Mutations in a minibinder against cytochrome ubiquinol oxidase subunit II

The target was cytochrome ubiquinol oxidase subunit II from an unclassified Bradyrhizobium.

Target sequence: MAGTGQPLKIQVVSLDWKWLFIYPDQRIASVNTVTVPVGAPLQFELTSSSVMNAFFIPQLGSMIYTMNGMVTRLQLRADNEGAYRGLSTHFSGDGFPGMLFDVNVVSQLAFADWAKRGAASNQLLNIDSYAKLARQSVGDARTTYRLEDPLLFQAVATQHIPAAPGPSLDREAEVSPRSR

Starting binder, 75 residues: NKEEVLKEIEKMLNELMKYTQKYKYDPKLYKPAHRYLLELYNIFQELRRGGDPKELLRRAKEVKRRAVEYFAKYQ

A model of the two together, with the target as the first chain:
Amino acid sequence: MAGTGQPLKIQVVSLDWKWLFIYPDQRIASVNTVTVPVGAPLQFELTSSSVMNAFFIPQLGSMIYTMNGMVTRLQLRADNEGAYRGLSTHFSGDGFPGMLFDVNVVSQLAFADWAKRGAASNQLLNIDSYAKLARQSVGDARTTYRLEDPLLFQAVATQHIPAAPGPSLDREAEVSPRSR
Amino acid sequence: NKEEVLKEIEKMLNELMKYTQKYKYDPKLYKPAHRYLLELYNIFQELRRGGDPKELLRRAKEVKRRAVEYFAKYQ
Repeated sequence: MAGTGQPLKIQVVSLDWKWLFIYPDQRIASVNTVTVPVGAPLQFELTSSSVMNAFFIPQLGSMIYTMNGMVTRLQLRADNEGAYRGLSTHFSGDGFPGMLFDVNVVSQLAFADWAKRGAASNQLLNIDSYAKLARQSVGDARTTYRLEDPLLFQAVATQHIPAAPGPSLDREAEVSPRSR
Repeated sequence: NKEEVLKEIEKMLNELMKYTQKYKYDPKLYKPAHRYLLELYNIFQELRRGGDPKELLRRAKEVKRRAVEYFAKYQ
């Protein structure tokens, strides 16, 4: 019912090696998890912080690339509540196997409650904290942020925030993995 | 002129993505579809770093022409 009226906008940035989901209308963001109301039209806009990636949710049957310097678009709808898995289908380095995200399809009321809590979070996402997120990492905690800079996605997509350096592919840089 | 070429190459990227979508469950055809897309993406990035728009557009059109010819065999 609620999902037949208004589309939900979600801006996706592939990072090294994690996924950032920005909800501009709700003023929240999340890492490695995306929560959506059942039955709502989902309007994804997607970009990359660095290298090409591929955004895929197998149970919804759609895949689309993420590319730095442009925006790709995907429309989806999840017709059943549940927990699903999303992943990257484009190899990007050693952290690629951990580049997973949770898809939580919930009721409209649960979504509204979740979004309200996120908008009250003391974890802020702005240009400075985005730069920390864009650094290469694996296994990042699922964190929900209050979106402080509503133009963050556009700044990444238009390269007003410069492209991140990309993942390190040189395994020889870790030839001495002992403590300092 | 750079901006117009960027928009044109972006359209070509969207066109080549259709091959990757069409063949996503066929590894034999997905691999070349992905390779053409990556070739074009590298040209797009070269233009954004300040490469010559005329030359890069010519190269982009050639990548697209080769992709269209390649996949015409399977339609």

All structures and binding outcomes here were computed, and none was measured.

The first trial changed binder Leu37 to Trp and Arg48 to His, both in helix 2. Leu37 had rested against target Met52 and Tyr65, while Arg48 had contacted target Gly69 and hydrogen-bonded to Gln159. Predicted binding by the variant fell far behind that of the starting design, which remained the parent sequence. The complex could not be modelled reliably. Tryptophan may have crowded the leucine's site, or histidine may have been too short to reach the target.

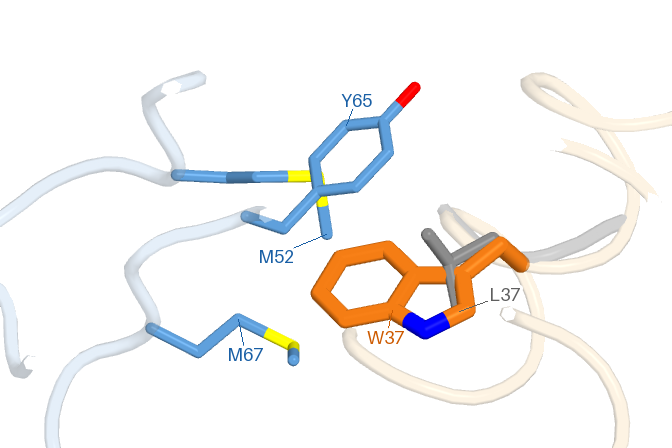
Leu37 to Trp overlaid on the parent pose, with the old side chain gray, the new one orange and target Met52, Tyr65 and Met67 blue. Dashes in these pictures mark polar contacts in a single prediction; some don't hold up in repeat predictions, and the text doesn't count them.

The second trial changed Glu10 to Asp and Leu13 to Tyr in helix 1. Both had touched target Met70, and Leu13 also met Met67. The model indicated severely impaired binding, and the pair was dropped. No dependable pose emerged, but a bulky, polar-tipped ring may have fitted poorly against the two methionines.

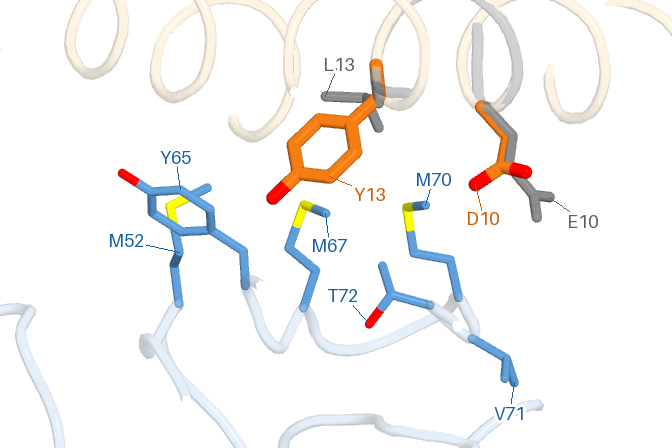
Leu13 to Tyr and Glu10 to Asp overlaid on the parent pose near target Met67 and Met70.

The third trial changed Leu38 to Glu and Phe44 to Tyr. Leu38 had lain against target Met52, and Phe44 against Gly69 and Met70. With these mutations, the binder was predicted to bind more readily, and it became the parent sequence. Glu38 kept the Met52 contact, while Tyr44 gave up Met70 and hydrogen-bonded to the backbone of Gly69. That bond to an exposed loop was a plausible source of the gain, although neither mutation was tested alone.

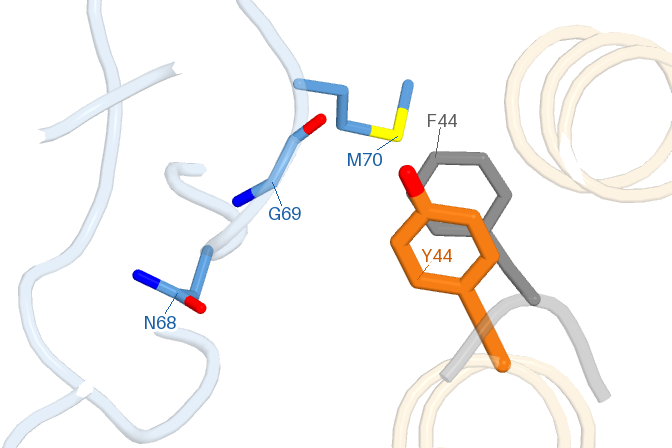
Phe44 to Tyr beside target Asn68, Gly69 and Met70.

The fourth trial changed Lys24 to Tyr and Tyr41 to Phe. Lys24, in a binder loop, had grazed target Ser62 and Met63. Tyr41 had contacted target Val51, Met52 and Met67 and hydrogen-bonded to the backbones of Ser50 and Asn68. Computed binding trailed that of the parent sequence, which was retained. Tyr24 reached target Phe56, Thr89 and Phe91, but Phe41 lost the backbone bonds and the Val51 contact. Removing the anchoring hydroxyl probably cost more than the added packing returned.

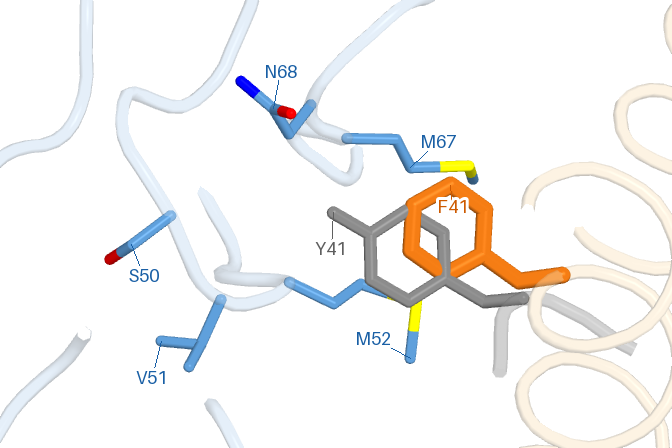
Tyr41 to Phe among target Ser50, Val51, Met52, Met67 and Asn68.

The fifth trial changed Asn14 to Lys, Tyr30 to Met and Glu38 to Val. Asn14 had brushed target Met70, Tyr30 had contacted Met63 and Phe91 and hydrogen-bonded to Tyr65, and Glu38 had touched Met52. Modelling pointed to impaired binding, and the set was discarded. Lys14 settled against Met70, but Met30 held only Met63, and Val38 only skimmed target Met52 and His90. The missing ring and hydroxyl at 30, or the shorter reach at 38, could explain the decline.

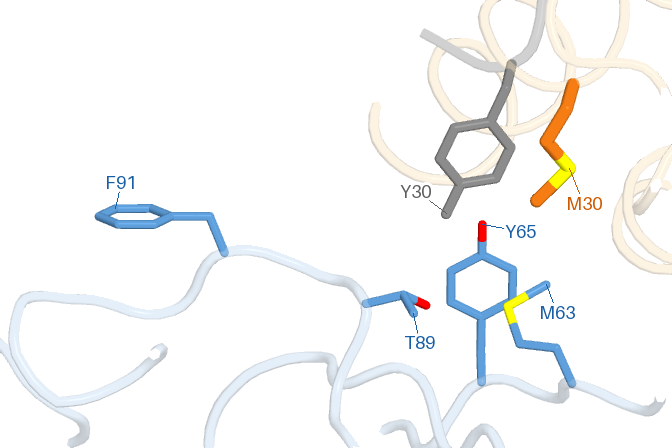
Tyr30 to Met near target Met63, Tyr65, Thr89 and Phe91.

The sixth trial changed Glu38, a neighbor of target Met52, to Phe, and Arg48 to Asp. Arg48 had hydrogen-bonded to target Gln159 and the Gly69 backbone. The resulting binder was expected to bind far less readily and was set aside. Its placement was uncertain. Aspartate lacks arginine's length and hydrogen-bond donors, though crowding by Phe38 could also have contributed.

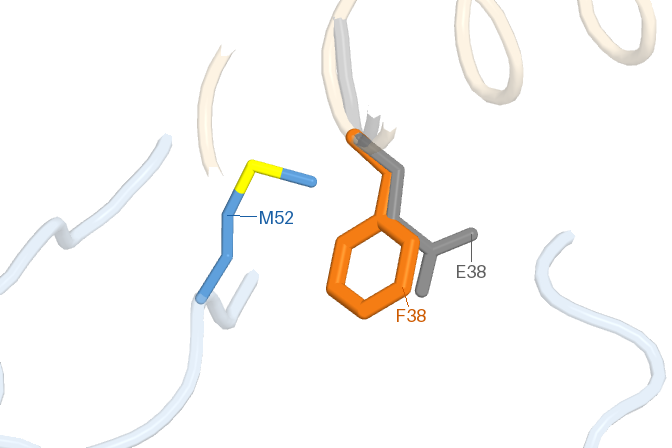
Glu38 to Phe overlaid on the parent pose beside target Met52.

The seventh trial changed Glu10 to Lys, Lys24 to Met and Tyr30 to Phe. Glu10 had touched target Met70, Lys24 had skimmed Ser62 and Met63, and Tyr30 had met Met63 and Phe91 while bonding to Tyr65. Predicted binding fell below that of the parent sequence, so none was kept. Lys10 bonded to the target's Gly69 backbone and Met24 reached Phe56, but Phe30 retained only Met63. Binder Leu13 also lost target Met67, and binder Arg48 replaced Gln45 in bonding to target Asn68. These scattered shifts identified no single cause.

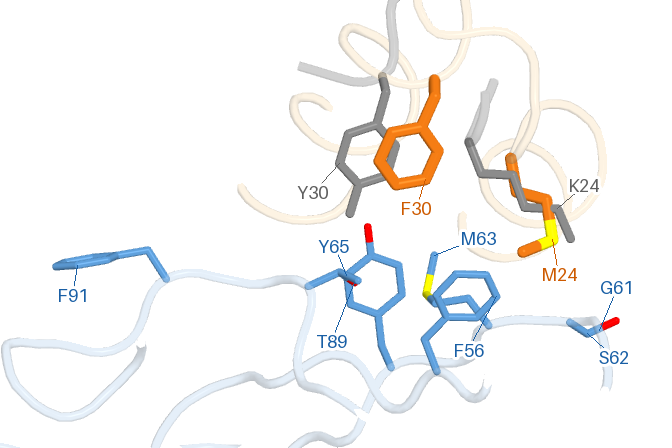
Tyr30 to Phe and Lys24 to Met near target Phe56, Met63, Tyr65 and Phe91.

The eighth trial changed Met17 to Arg, Gln21 to His and Tyr30 to Ala. Met17 had lain across target Tyr65, Met67 and Thr72, Gln21 had bonded to the Met63 backbone, and Tyr30 had contacted Met63, Tyr65 and Phe91. The computed result was greatly impaired binding, and the parent sequence stood. No trustworthy pose was obtained. Placing a charge on a largely nonpolar patch while removing a neighboring ring probably disrupted the center of the interface.

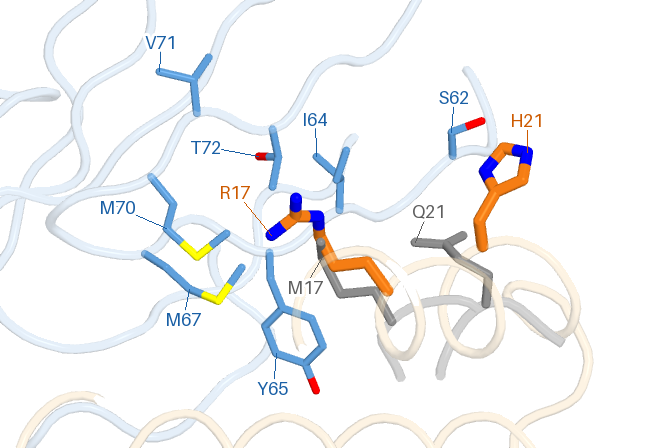
Met17 to Arg and Gln21 to His near target Ile64, Tyr65, Met67 and Thr72.

The ninth trial changed Glu10 to Gln and Thr20 to Ala. The original residues had touched target Met70 and Tyr65, respectively. So modified, the binder was predicted to engage the target more readily, and it became the parent sequence. Both contacts persisted, and binder Lys24 now met target Phe56. Alanine favors helices and may have let helix 1 sit closer, while glutamine removed a charge beside a methionine, but their effects were not separated.

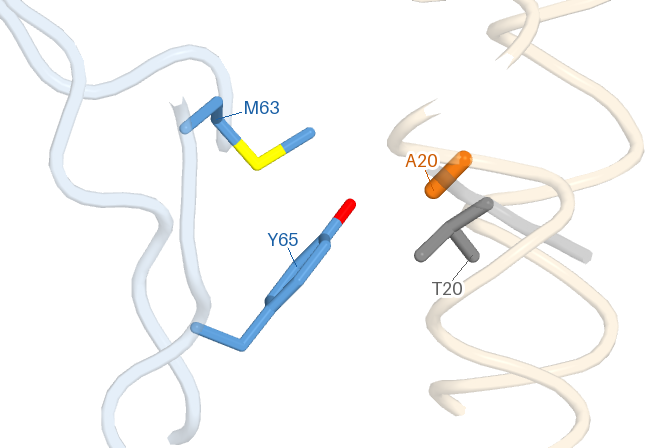
Thr20 to Ala beside target Met63 and Tyr65.

The tenth trial changed Tyr30 to Phe, Leu37 to Phe and Glu38 to Gln. Tyr30 had hydrogen-bonded to target Tyr65 and Thr89, Leu37 had contacted Met52, Tyr65 and Met67, and Glu38 had touched Met52. Modelled binding resembled that of the parent sequence, which was kept. Phe30 lay against target Met63 and Thr89 without the bonds, and the other two positions kept their partners. Binder Tyr25 gained a bond to the target's Pro58 backbone, while Leu13 and Met17 lost target Met67 and Tyr41 lost its bond to target Ser50. Gains and losses may have cancelled.

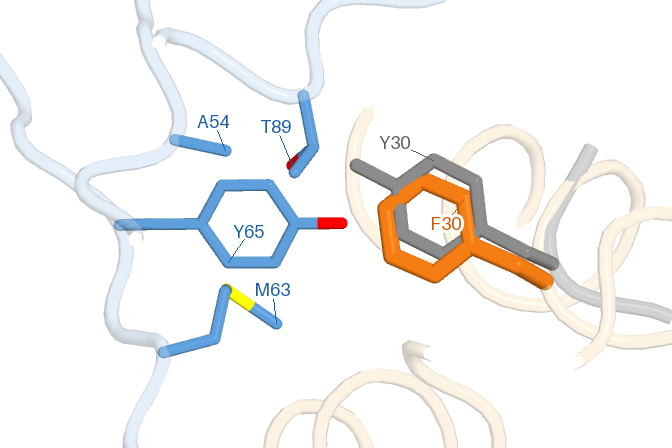
Tyr30 to Phe near target Ala54, Met63, Tyr65 and Thr89.

The eleventh trial changed Met17 to Asn, Gln21 to Met and Lys31 to Arg. Met17 had spanned target Tyr65, Met67 and Thr72, Gln21 had bonded to the Met63 backbone, and Lys31 had grazed Ser92. The model reported sharply impaired binding, and the variant was abandoned. Asn17 scarcely reached Tyr65, Met21 touched Met63 and Tyr65 without a hydrogen bond, and Arg31 made no lasting contact. Binder Leu13 and Leu37 also lost target Met67, suggesting that the nonpolar cluster had loosened.

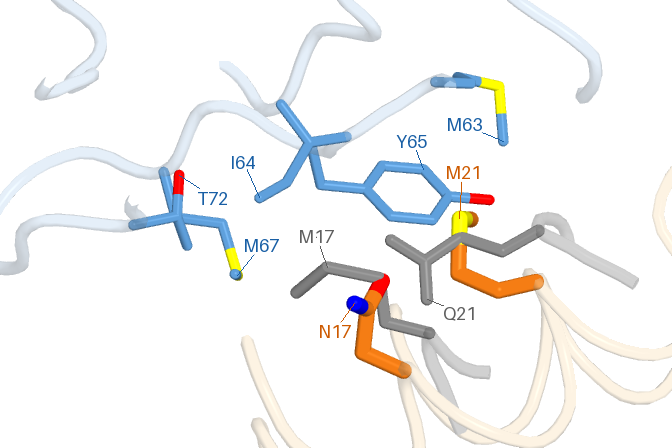
Met17 to Asn and Gln21 to Met near target Met63, Tyr65, Met67 and Thr72.

The twelfth trial changed Leu6 to Glu, Lys24 to Met and Arg59 to Lys. Only Lys24 had steadily contacted the target, at Phe56 and Met63. This binder was expected to bind more readily and became the parent sequence. Met24 kept the same partners, and the other two positions stayed off the interface. Binder Tyr44 regained packing with target Gly69 and Gln45 bonded to target Gln159, while binder Tyr25 drew back from Phe56. An uncharged side chain plausibly suited Phe56 and Met63, but Met24 had also appeared in the unfavorable seventh trial, so its contribution remained uncertain.

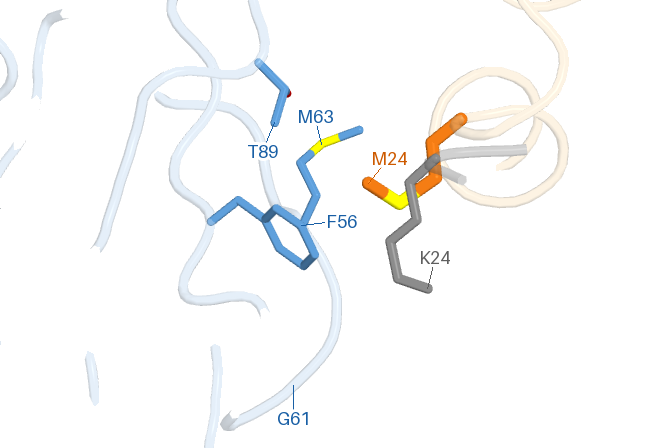
Lys24 to Met near target Phe56, Gly61, Met63 and Thr89.

The thirteenth trial changed Gln10 to Tyr and His34 to Thr. Gln10 had touched target Met70, and His34 had sat against Tyr65 and His90, hydrogen-bonding to the former. Predicted binding lagged behind that of the parent sequence, and both were dropped. Tyr10 added a bond to the target's Val71 backbone, but Thr34 kept only His90, and binder Tyr44 no longer rested on target Gly69. Threonine was probably too short to bridge the two rings.

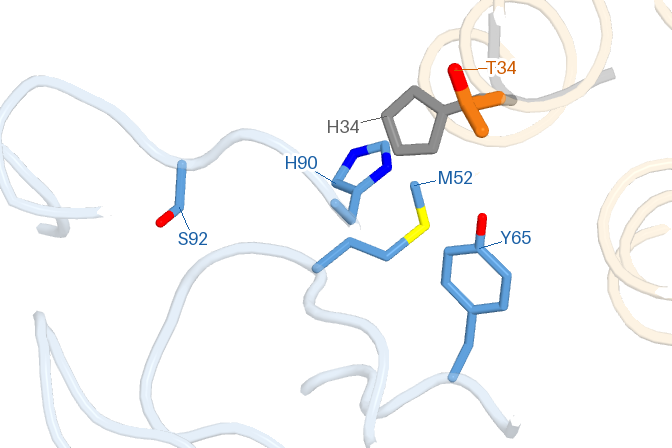
His34 to Thr near target Met52, Tyr65, His90 and Ser92.

The fourteenth trial changed Glu38 to Leu and Tyr44 to Trp. Glu38 had touched target Met52, and Tyr44 had covered Gly69 and bonded to its backbone. The calculation showed essentially unaltered binding, and the parent sequence stayed. Leu38 kept Met52, and Trp44 still covered Gly69 but bonded to the target's Asn68 backbone. Binder Gln45 lost its bond to target Gln159. Either hydrogen-bonding ring seemed to serve at 44, and the charge at 38 appeared dispensable.

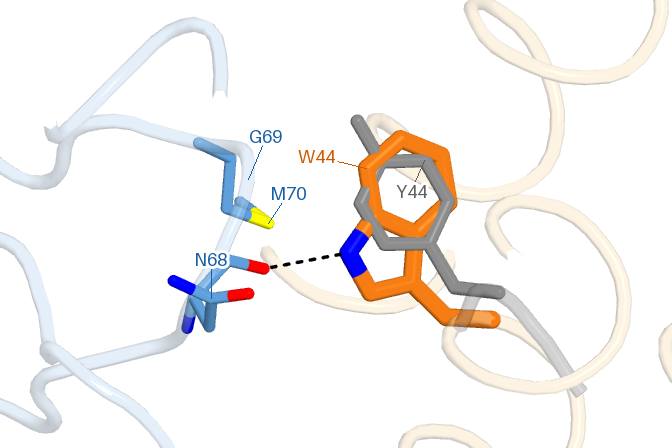
Tyr44 to Trp beside target Asn68, Gly69 and Met70.

The fifteenth trial changed Gln21 to Met and Gln45 to Leu. Gln21 had hydrogen-bonded to the target's Met63 backbone, and Gln45 to Gln159 and the Asn68 backbone. With both substitutions, the binder was predicted to bind much less readily and was not pursued. Met21 only brushed Met63, Leu45 made no stable contact, and binder His34 lost target His90. Neither new side chain could donate a hydrogen bond, which likely loosened both ends of the interface.

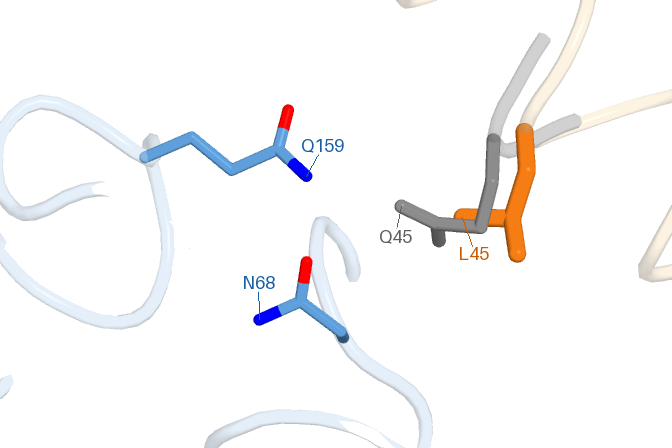
Gln45 to Leu near target Asn68 and Gln159.

The sixteenth trial changed Ala20 to Tyr, Tyr30 to His and Tyr41 to Ala. Ala20 had touched target Tyr65, Tyr30 had bonded to it, and Tyr41 had contacted Val51, Met52 and Met67 while bonding to the Ser50 and Asn68 backbones. Computed binding fell far short of that of the parent sequence, which was retained. The pose was unresolved. Removing the Tyr41 anchor and adding bulk at 20 were both plausible causes.

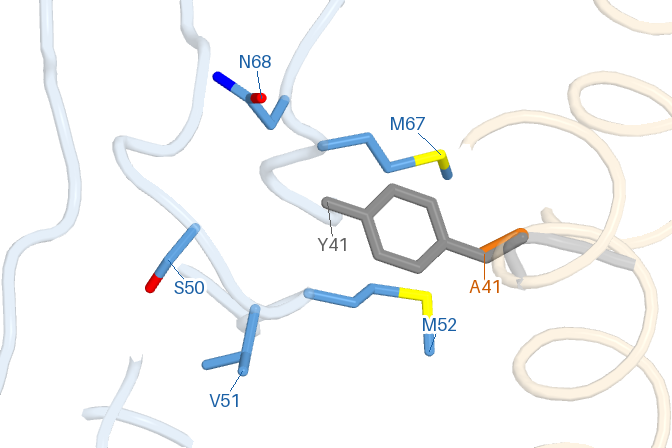
Tyr41 to Ala overlaid on the parent pose among target Ser50, Val51, Met52, Met67 and Asn68.

The seventeenth trial changed Ala20 to Pro and Tyr25 to Phe. Ala20 had contacted target Tyr65, and Tyr25 had grazed Phe56. The model returned about the same binding, and neither was adopted. Pro20 kept Tyr65 and Phe25 settled against Phe56, while binder Tyr41 lost target Val51. Proline usually disturbs helices, but its compact size and its position near the end of helix 1 may have made it tolerable.

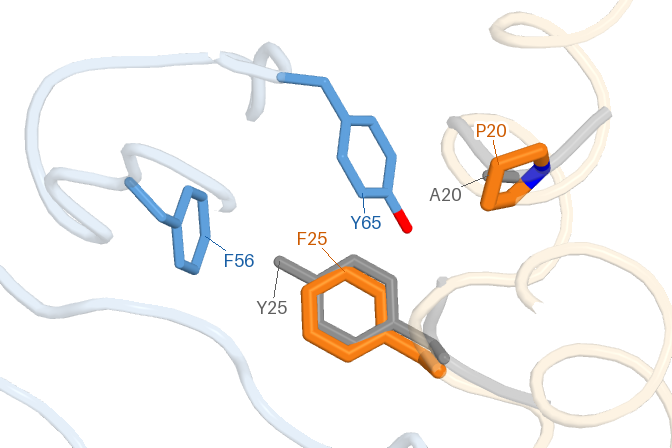
Ala20 to Pro and Tyr25 to Phe near target Phe56 and Tyr65.

The eighteenth trial changed Gln21 to Tyr and His34 to Trp. Gln21 had bonded to the target's Met63 backbone, and His34 had bonded to Tyr65 and touched His90. The binder was then expected to bind far less readily, and the parent sequence stood. No reliable complex was produced. Either large ring may have crowded its site and displaced a hydrogen bond.

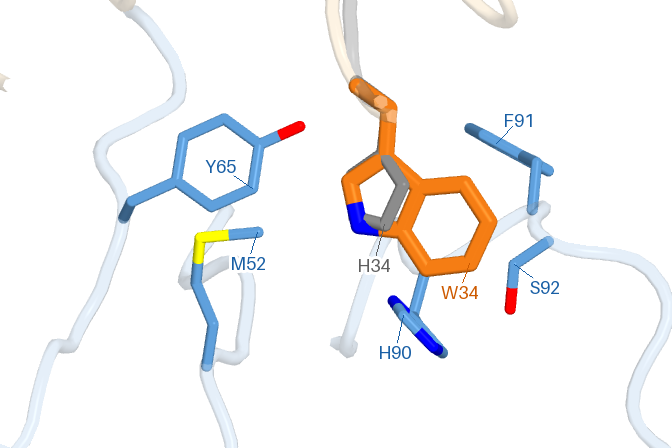
His34 to Trp overlaid on the parent pose near target Met52, Tyr65, His90 and Phe91.

The best design came from the twelfth trial and carried Leu6 to Glu, Glu10 to Gln, Thr20 to Ala, Lys24 to Met, Leu38 to Glu, Phe44 to Tyr and Arg59 to Lys. Its interface was modelled with confidence, and its predicted binding far exceeded that of the starting design.

Final binder: NKEEVEKEIQKMLNELMKYAQKYMYDPKLYKPAHRYLEELYNIYQELRRGGDPKELLRKAKEVKRRAVEYFAKYQ

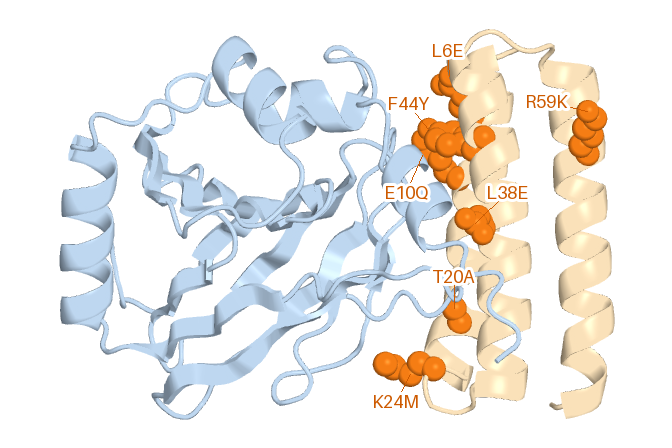
The final complex, with the target pale blue, the binder pale orange and side chains that differ from the start as orange spheres.

Although mutations were only tested in groups, the predictions favored a nonpolar center ringed by hydrogen bonds. Binder Leu13, Met17 and Leu37 covered the patch formed by target Met52, Tyr65, Met67 and Met70, with a compact residue at 20 and methionine at 24 beside target Phe56. Around them, the predictions favored binder Gln21 for the target's Met63 backbone, His34 for target Tyr65 and His90, and Tyr41 for the target's Ser50 and Asn68 backbones. A hydrogen-bonding ring at 44 and the long polar side chains of Gln45 and Arg48 suited the target's Asn68–Gly69 loop and nearby Gln159. Position 30 accepted tyrosine or, in one setting, phenylalanine, and position 38 accepted glutamate, glutamine or leucine. The predictions disfavored variants with polar residues at 17, bulky rings at 13 or 20, tryptophan at 34 or 37, or replacements for the hydrogen-bond donors at 21, 34, 41, 45 and 48.